# Mutating a nanobody against PduU

The target is the bacterial propanediol utilization microcompartment protein PduU.

Target sequence: MTTQHTTERMIQEYVPGKQVTLAHVIANPGKDLFKKLGLPDTISAIGILTITPSEASIIACDIATKSGAVKIGFLDRFTGAVVLTGDVSAIEYALSQVTRTLGEMMRFTACPITRT

Starting nanobody, numbered sequentially along the chain: EVQLLESGGGEVQPGGSLRLSCAASGSTSGSIAQSWYRQAPGKQREWVSTIILDIVILYAESVKGRFTISRDNAKNTLYLQMSSLRAEDTAVYYCARRPFGEDQSYGSRTYWGQGTLVTVKP

Structure prediction before any mutation:
């Protein structure tokens, strides 16, 4: 077993085109939205992510569902869009874990989580 | 079952504009995403634009700034306003709808229209 400890790079670079372009929470959405989607009244939040490259949306879903009690309502690897459902705190935490993990482990450019 | 019918295609000069429409009929409840795709002869179908939950709008990089997706909920109609058209925009354009709970685009049920041809020629 050989471990070599060297400092070979002094500048860390993000890979161009790797980014979370939207991370958004809809807290307590209106009843019209729930009716359109056929969701029970017990869901209190919807989370939305858009991610480039779009295939990374699958990784984001894995991170999000492992972070807490959220469910995948929509996943589209062509657009990089993910829609999650759950309560407000679970959605906020899941989005924070996705943006942190992609930023730290895969060198994505993160975006702030926005709310409505 | 939902049925989708595109219209508004035709021939146009480079730099011109067209507006495509996609009328939906039948059972349309539960749709989360509505999209435009296009397919040029001999090429794979290419994603163009999507509107999600009437809130999030996404565009392919090749059309950003030139195309605008919109909806008229009262008419249950999806639109694509195309401007600054180029020869590479020549394709059959398809609208698509994705129900909520369709968590995989590569294996999930997608409802497609029959397509409308757009030809950009000088």

All structures and mutation effects described here come from computational prediction and have not been measured.

## G30R

The first mutant puts an arginine into the nanobody's CDR1 loop. It replaces G30, which makes a backbone-to-backbone hydrogen bond with the target's K36.

The calculation has no real preference between the two, so the starting design remains the current lead. R30 loses the hydrogen bond and only grazes target residues K36, L37 and G38. Its long side chain seems to find nothing useful to do.

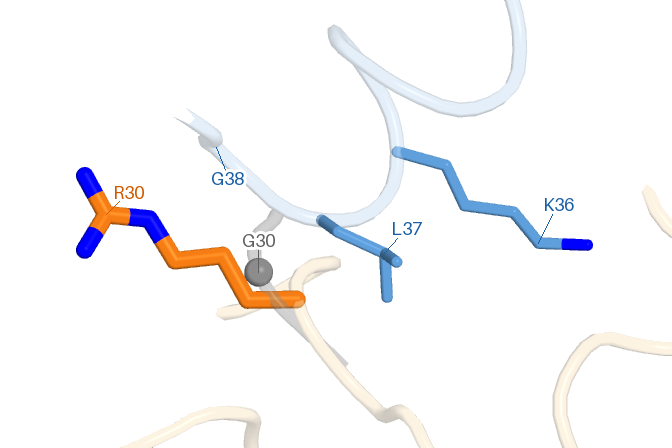
G30R, with the old residue in gray, the new one in orange, and target residues K36, L37 and G38 in blue. These views use one predicted model apiece and draw its polar contacts as dashes; some don't hold up in repeat predictions, and the text doesn't count them.

## S105Q

In CDR3, S105 lightly brushes the target's L75. This mutant swaps it for glutamine, a longer polar residue.

Affinity is expected to stay about the same, and the serine is kept. Q105 has no consistent contact with PduU, although the nanobody's L58 picks up packing against target T79. Position 105 probably contributes little with either residue.

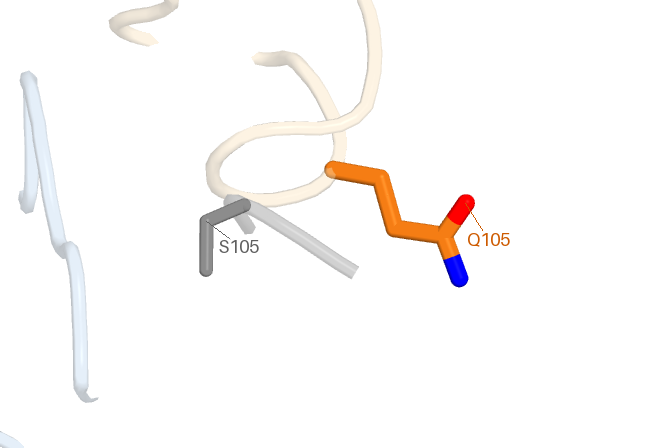
S105Q, with the old nanobody laid onto the new pose and no target residue near enough to draw.

## S31I

Back in CDR1, the small, polar S31 sits at the fringe of target residues K36 and L37. Here it becomes a branched, hydrophobic isoleucine.

This mutation is favored by the calculation, and the mutant becomes the current lead. I31 touches the same residues just as faintly, so its own contacts don't explain the gain. A salt bridge does appear between the nanobody's E102 and target K71, which may point to an indirect effect on how the loops sit.

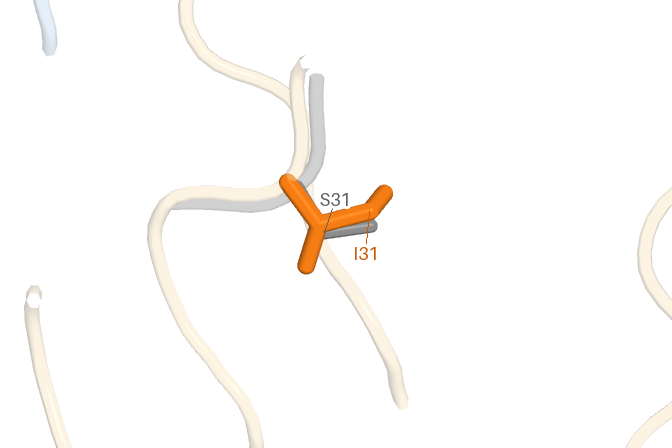
S31I, with no target residue close enough to be shown.

## S29L and L58Y

S29 in CDR1, which skims the target's K35 and K36, becomes leucine. At the same time L58 in CDR2, which rests against target T50, becomes tyrosine.

Together they are expected to enhance affinity, and both join the current lead. L29 now packs against target K36, plausibly using the hydrocarbon stretch of the lysine. Y58 spreads across target Q12, T50, T79 and A81 and hydrogen bonds to that T50. A ring tipped with a hydroxyl seems well suited to this partly polar patch.

Elsewhere, the nanobody's own T50 meets target T79, D54 makes a backbone hydrogen bond to target R9, and I55 pairs its backbone with that of target M10. The E102 salt bridge disappears. Tyrosine has the more striking contacts, but this mutant cannot divide the credit between the mutations.

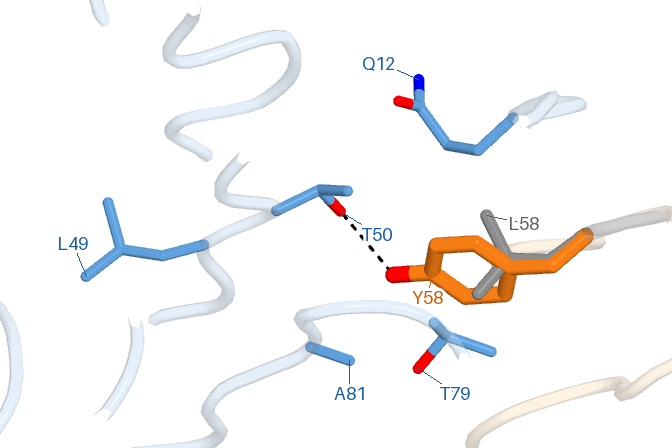
L58Y beside target Q12, L49, T50, T79 and A81, with the old nanobody laid onto the new pose.

## D54S and F100I

Besides its bond to target R9, D54 in CDR2 forms a salt bridge with target K36. F100 in CDR3 lies against the target's L37, L39, G73 and T85. They change to serine and isoleucine, respectively.

The pair is disfavored by the calculation and is dropped. S54 has no lasting contact, and I100 reaches only G73. CDR2 also loses the I55 backbone bond to target M10, along with the packing of V56 on target I48 and of I57 on target R9. Isoleucine probably cannot span the surface that the phenyl ring covers, though the loosened CDR2 could matter as much.

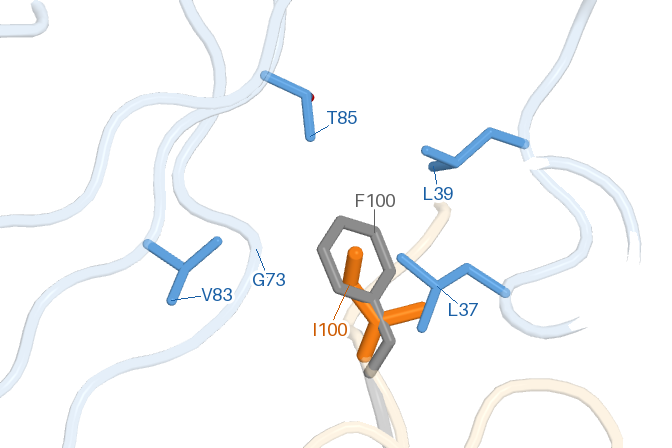
F100I among target residues L37, L39, G73, V83 and T85.

## T50L and R98W

The nanobody's T50, which packs against target T79, becomes leucine, while R98 in CDR3 becomes tryptophan. The arginine lies against target F74, hydrogen bonds to the backbone of L75 and forms a salt bridge with D76.

This combination is expected to reduce affinity sharply, so the current lead stands. W98 keeps the F74 packing but none of the polar interactions, and L50 merely brushes target A81. The nanobody's W47, L53 and D54 also lose their respective contacts with target F78, I48 and K36. Removing the positive charge opposite D76 is a likely cause, although neither mutation is tested alone.

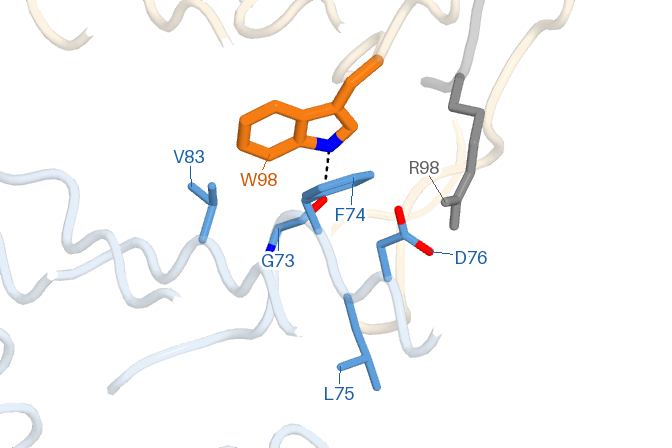
R98W with target residues G73, F74, L75, D76 and V83.

## G101N

G101 in CDR3 hydrogen bonds to the target's G73, backbone to backbone. This mutant gives it an asparagine side chain.

The calculation is essentially indifferent, and glycine stays. N101 makes the same bond, which suggests that the main chain is what counts here. The salt bridge from D54 to target K36 and the packing of Y106 on target L75 both go, at no evident cost.

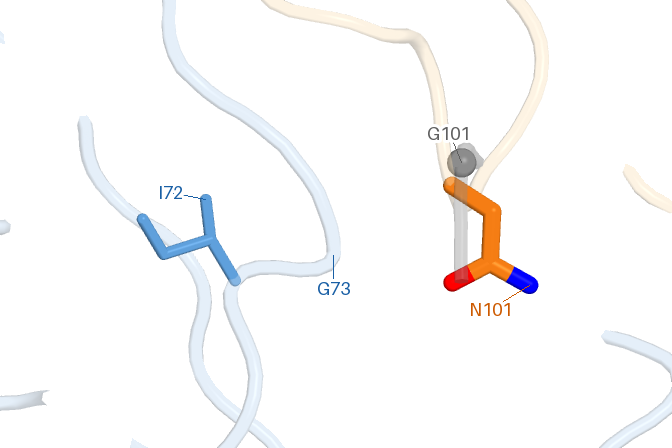
G101N next to target residues I72 and G73.

## L29D and I31L

In CDR1, L29 leans on target K36, and I31 has a glancing contact with K36 and L37. The first becomes aspartate and the second leucine.

The calculation strongly disfavors this mutant, and neither change is kept. Although D29 lies near the target's K35 and K36, it scarcely touches them and forms no salt bridge. L31 has no stable contact. The nanobody shifts on the target, breaking backbone hydrogen bonds from D54 to target R9 and from I55 and I57 to target M10.

CDR1 may therefore help position CDR2, though either mutation could be responsible. Placing an acid near lysines evidently does not guarantee an ion pair.

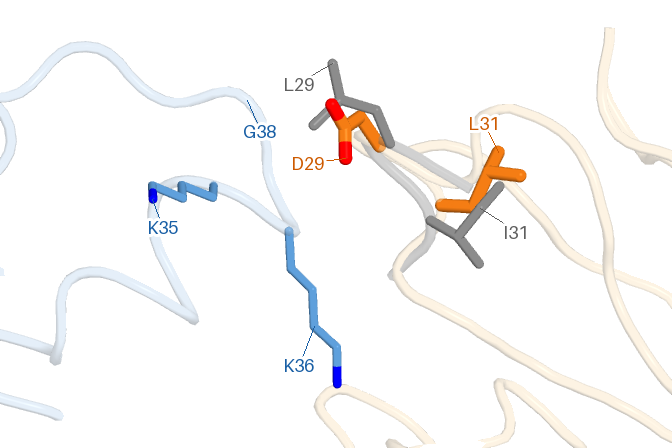
L29D and I31L with target residues K35, K36 and G38.

## Y58T

Y58 covers the target's Q12, T50, T79 and A81 and hydrogen bonds to target T50. Threonine keeps a hydroxyl group on a much shorter side chain.

The swap is expected to reduce affinity, so tyrosine remains. T58 retains only a faint contact with T79. Nearby packing rearranges: I55 gains target I26 and I48, and V56 gains target T50, while Y37, L53 and D54 lose contacts with target F78, I48 and R9, respectively. As a single mutation, this is good evidence that the ring's reach and surface matter.

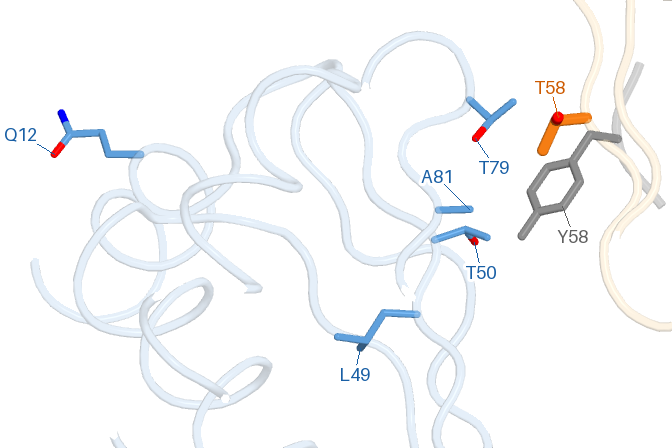
Y58T with target residues Q12, L49, T50, T79 and A81.

## I55V

I55 in CDR2 holds target M10 through a hydrogen bond between their backbones. Valine trims the side chain by one carbon.

Predicted affinity hardly moves, and the current lead is unchanged. V55 preserves the bond, as one might expect of a main-chain interaction. D54 switches its salt bridge from target K36 to R9. The nanobody's T50 leaves target T79 and Y59 loses a backbone bond to target Q12, apparently without a net penalty.

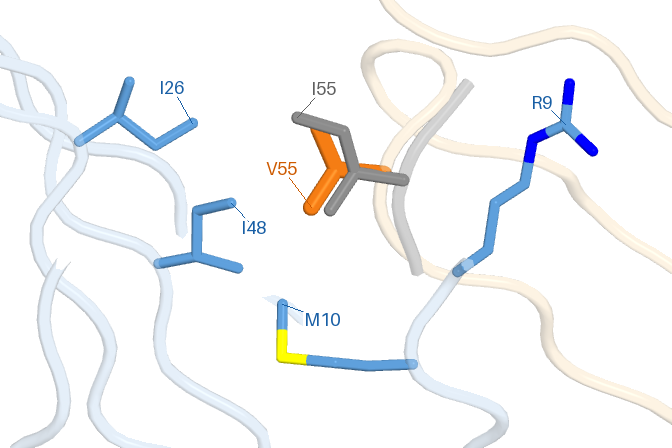
I55V with target residues R9, M10, I26 and I48.

## I52L

I52, also in CDR2, packs against the target's F74. Leucine is the same size but branches one carbon farther from the backbone.

The calculation favors the leucine, which joins S29L, S31I and L58Y in the current lead. L52 reaches target V83 as well as F74, and its neighbor L53 also gains V83. The new shape probably fits this hydrophobic surface more closely. The nanobody's T50, D54 and Y59 change contacts just as they do in the neutral I55V mutant, leaving the V83 packing as the likelier explanation.

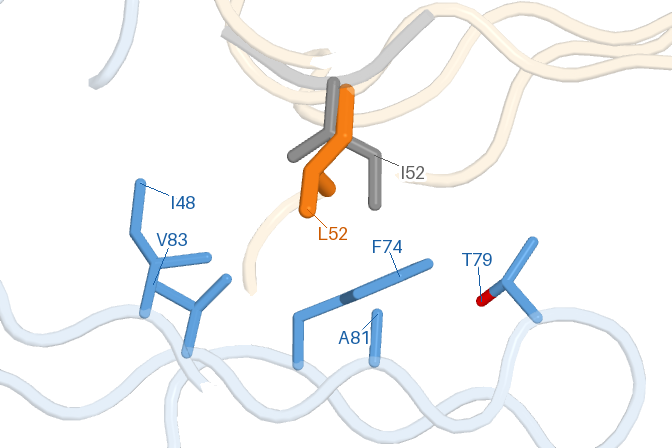
I52L among target residues I48, F74, T79, A81 and V83.

## E102D

E102 in CDR3 now makes only passing contact with target P40, K71 and I72. Aspartate carries the same charge on a shorter side chain.

No appreciable change in affinity is expected, and glutamate is retained. D102 forms a backbone-to-backbone hydrogen bond with target L75, and the nanobody's E61 settles against target Y14. Extra contacts do not always amount to a better design.

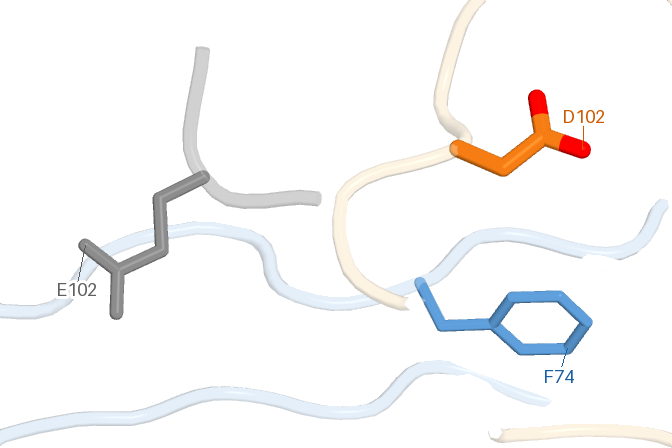
E102D near target F74, with the old nanobody laid onto the new pose.

## A33Y and Y58T

A33 in CDR1 sits against target F74 and becomes tyrosine. It is paired with Y58T, which again removes the ring lying over target Q12, T50, T79 and A81.

This mutant is heavily disfavored by the calculation and is set aside. The nanobody cannot be placed on PduU with confidence, so there are no new contacts to interpret. Y58T alone does less harm in the earlier background, suggesting that A33Y adds to the damage, perhaps because a large ring cannot fit where alanine meets F74.

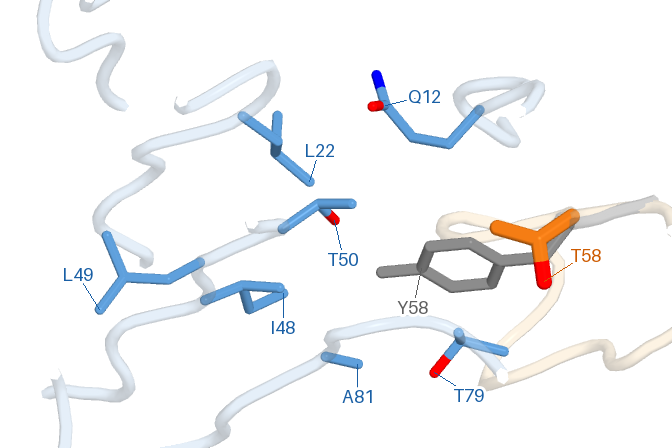
Y58T with target Q12, L22, I48, L49, T50, T79 and A81, with the mutant laid onto the earlier design's pose.

## L29Q

L29 rests against the target's K36. Glutamine offers similar bulk with a polar amide at its tip.

The calculation treats the two about equally, so leucine stays. Q29 still packs against K36 and adds a hydrogen bond to the backbone of target K35. Reaching the lysine may matter more here than being strictly hydrophobic, since the shorter serine and aspartate only graze it.

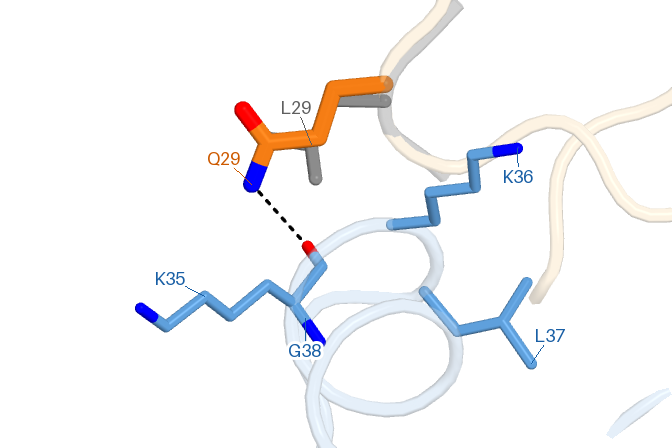
L29Q with target residues K35, K36, L37 and G38.

## Y58P

This time proline replaces Y58, the residue covering target Q12, T50, T79 and A81. Proline's side chain loops back onto its own backbone nitrogen.

The mutation is expected to reduce affinity greatly and is not carried forward. The nanobody moves, leaving P58 against target T21 and I57 against target T50. L53 loses target V83, D54 its salt bridge to target R9, and I55 its backbone bond to target M10. Beyond removing the aromatic ring, proline probably distorts the stretch of CDR2 that pairs with the target's strand.

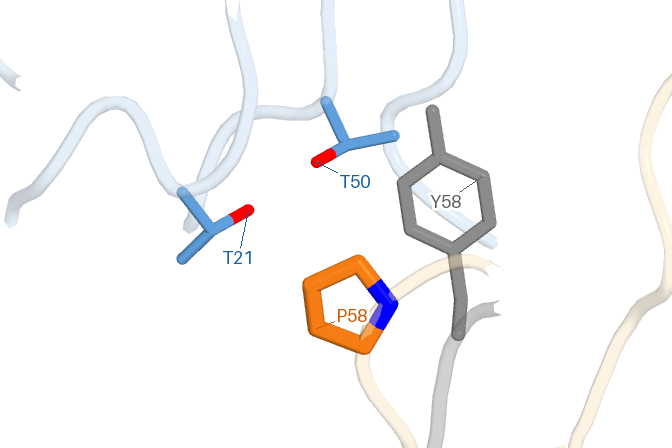
Y58P with target T21 and T50, with the old nanobody laid onto the new pose.

## L53V and I55K

L53, nestled against the target's hydrophobic L37, I48 and V83, is shortened to valine. I55, the backbone partner of target M10, becomes lysine.

The calculation disfavors the pair by a wide margin, and the current lead holds. In a shifted pose, V53 lies against target helix residues L33, K36 and L37, while K55 finds no steady partner. L52, D54 and V56 lose their respective contacts with target V83, R9 and M10. Valine may be too short for the patch, or lysine may be unwelcome near target R9 and the surrounding hydrophobic residues. This mutant cannot separate the two.

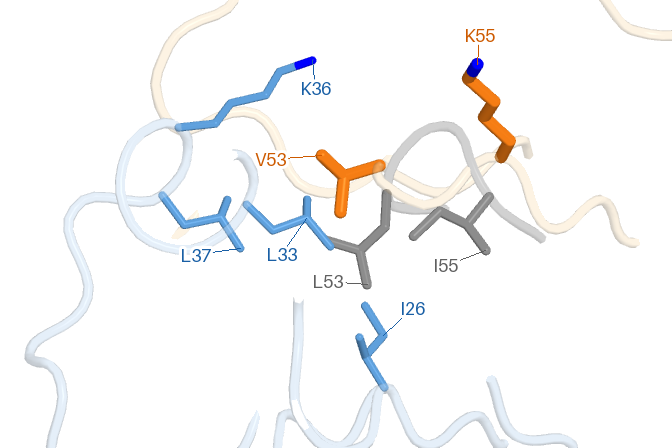
L53V and I55K with target I26, L33, K36 and L37, with the old nanobody laid onto the new pose.

## The final design: S29L, S31I, I52L and L58Y

The best design carries these four mutations and is strongly favored by the calculation over the starting nanobody.

Final sequence: EVQLLESGGGEVQPGGSLRLSCAASGSTLGIIAQSWYRQAPGKQREWVSTILLDIVIYYAESVKGRFTISRDNAKNTLYLQMSSLRAEDTAVYYCARRPFGEDQSYGSRTYWGQGTLVTVKP

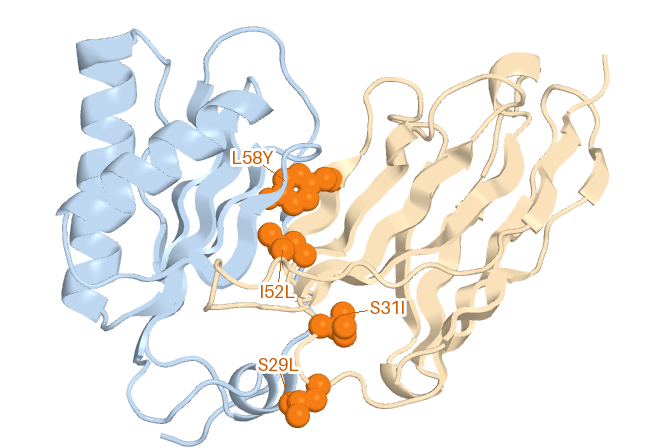
The final complex, with PduU in pale blue, the nanobody in pale orange, and the side chains that differ from the start as orange spheres.

## What PduU wants from a binder

The predictions favor well-fitted hydrophobic side chains over the target's L37, I48, F74 and V83. The nanobody supplies I32, A33, L52 and L53, with F100 extending the cover to target L39, G73 and T85. Shape matters, as leucine outdoes isoleucine at position 52.

They also favor a CDR2 backbone that pairs with target M10 and Q12 through I55 and I57, followed by a tyrosine at 58 that can both pack and hydrogen bond at target T50. In CDR3, R98 appears well matched to target F74, L75 and D76. In CDR1, isoleucine is preferred to serine at 31, and either leucine or glutamine serves at 29. The single changes tried at 30, 55, 101, 102 and 105 make little difference.

The clearest things to avoid are threonine and proline at 58. With less certainty, because these mutations come in pairs, the predictions also argue against bulk at 33, smaller residues at 53 or 100, added charge at 29 or 55, and losing the arginine at 98.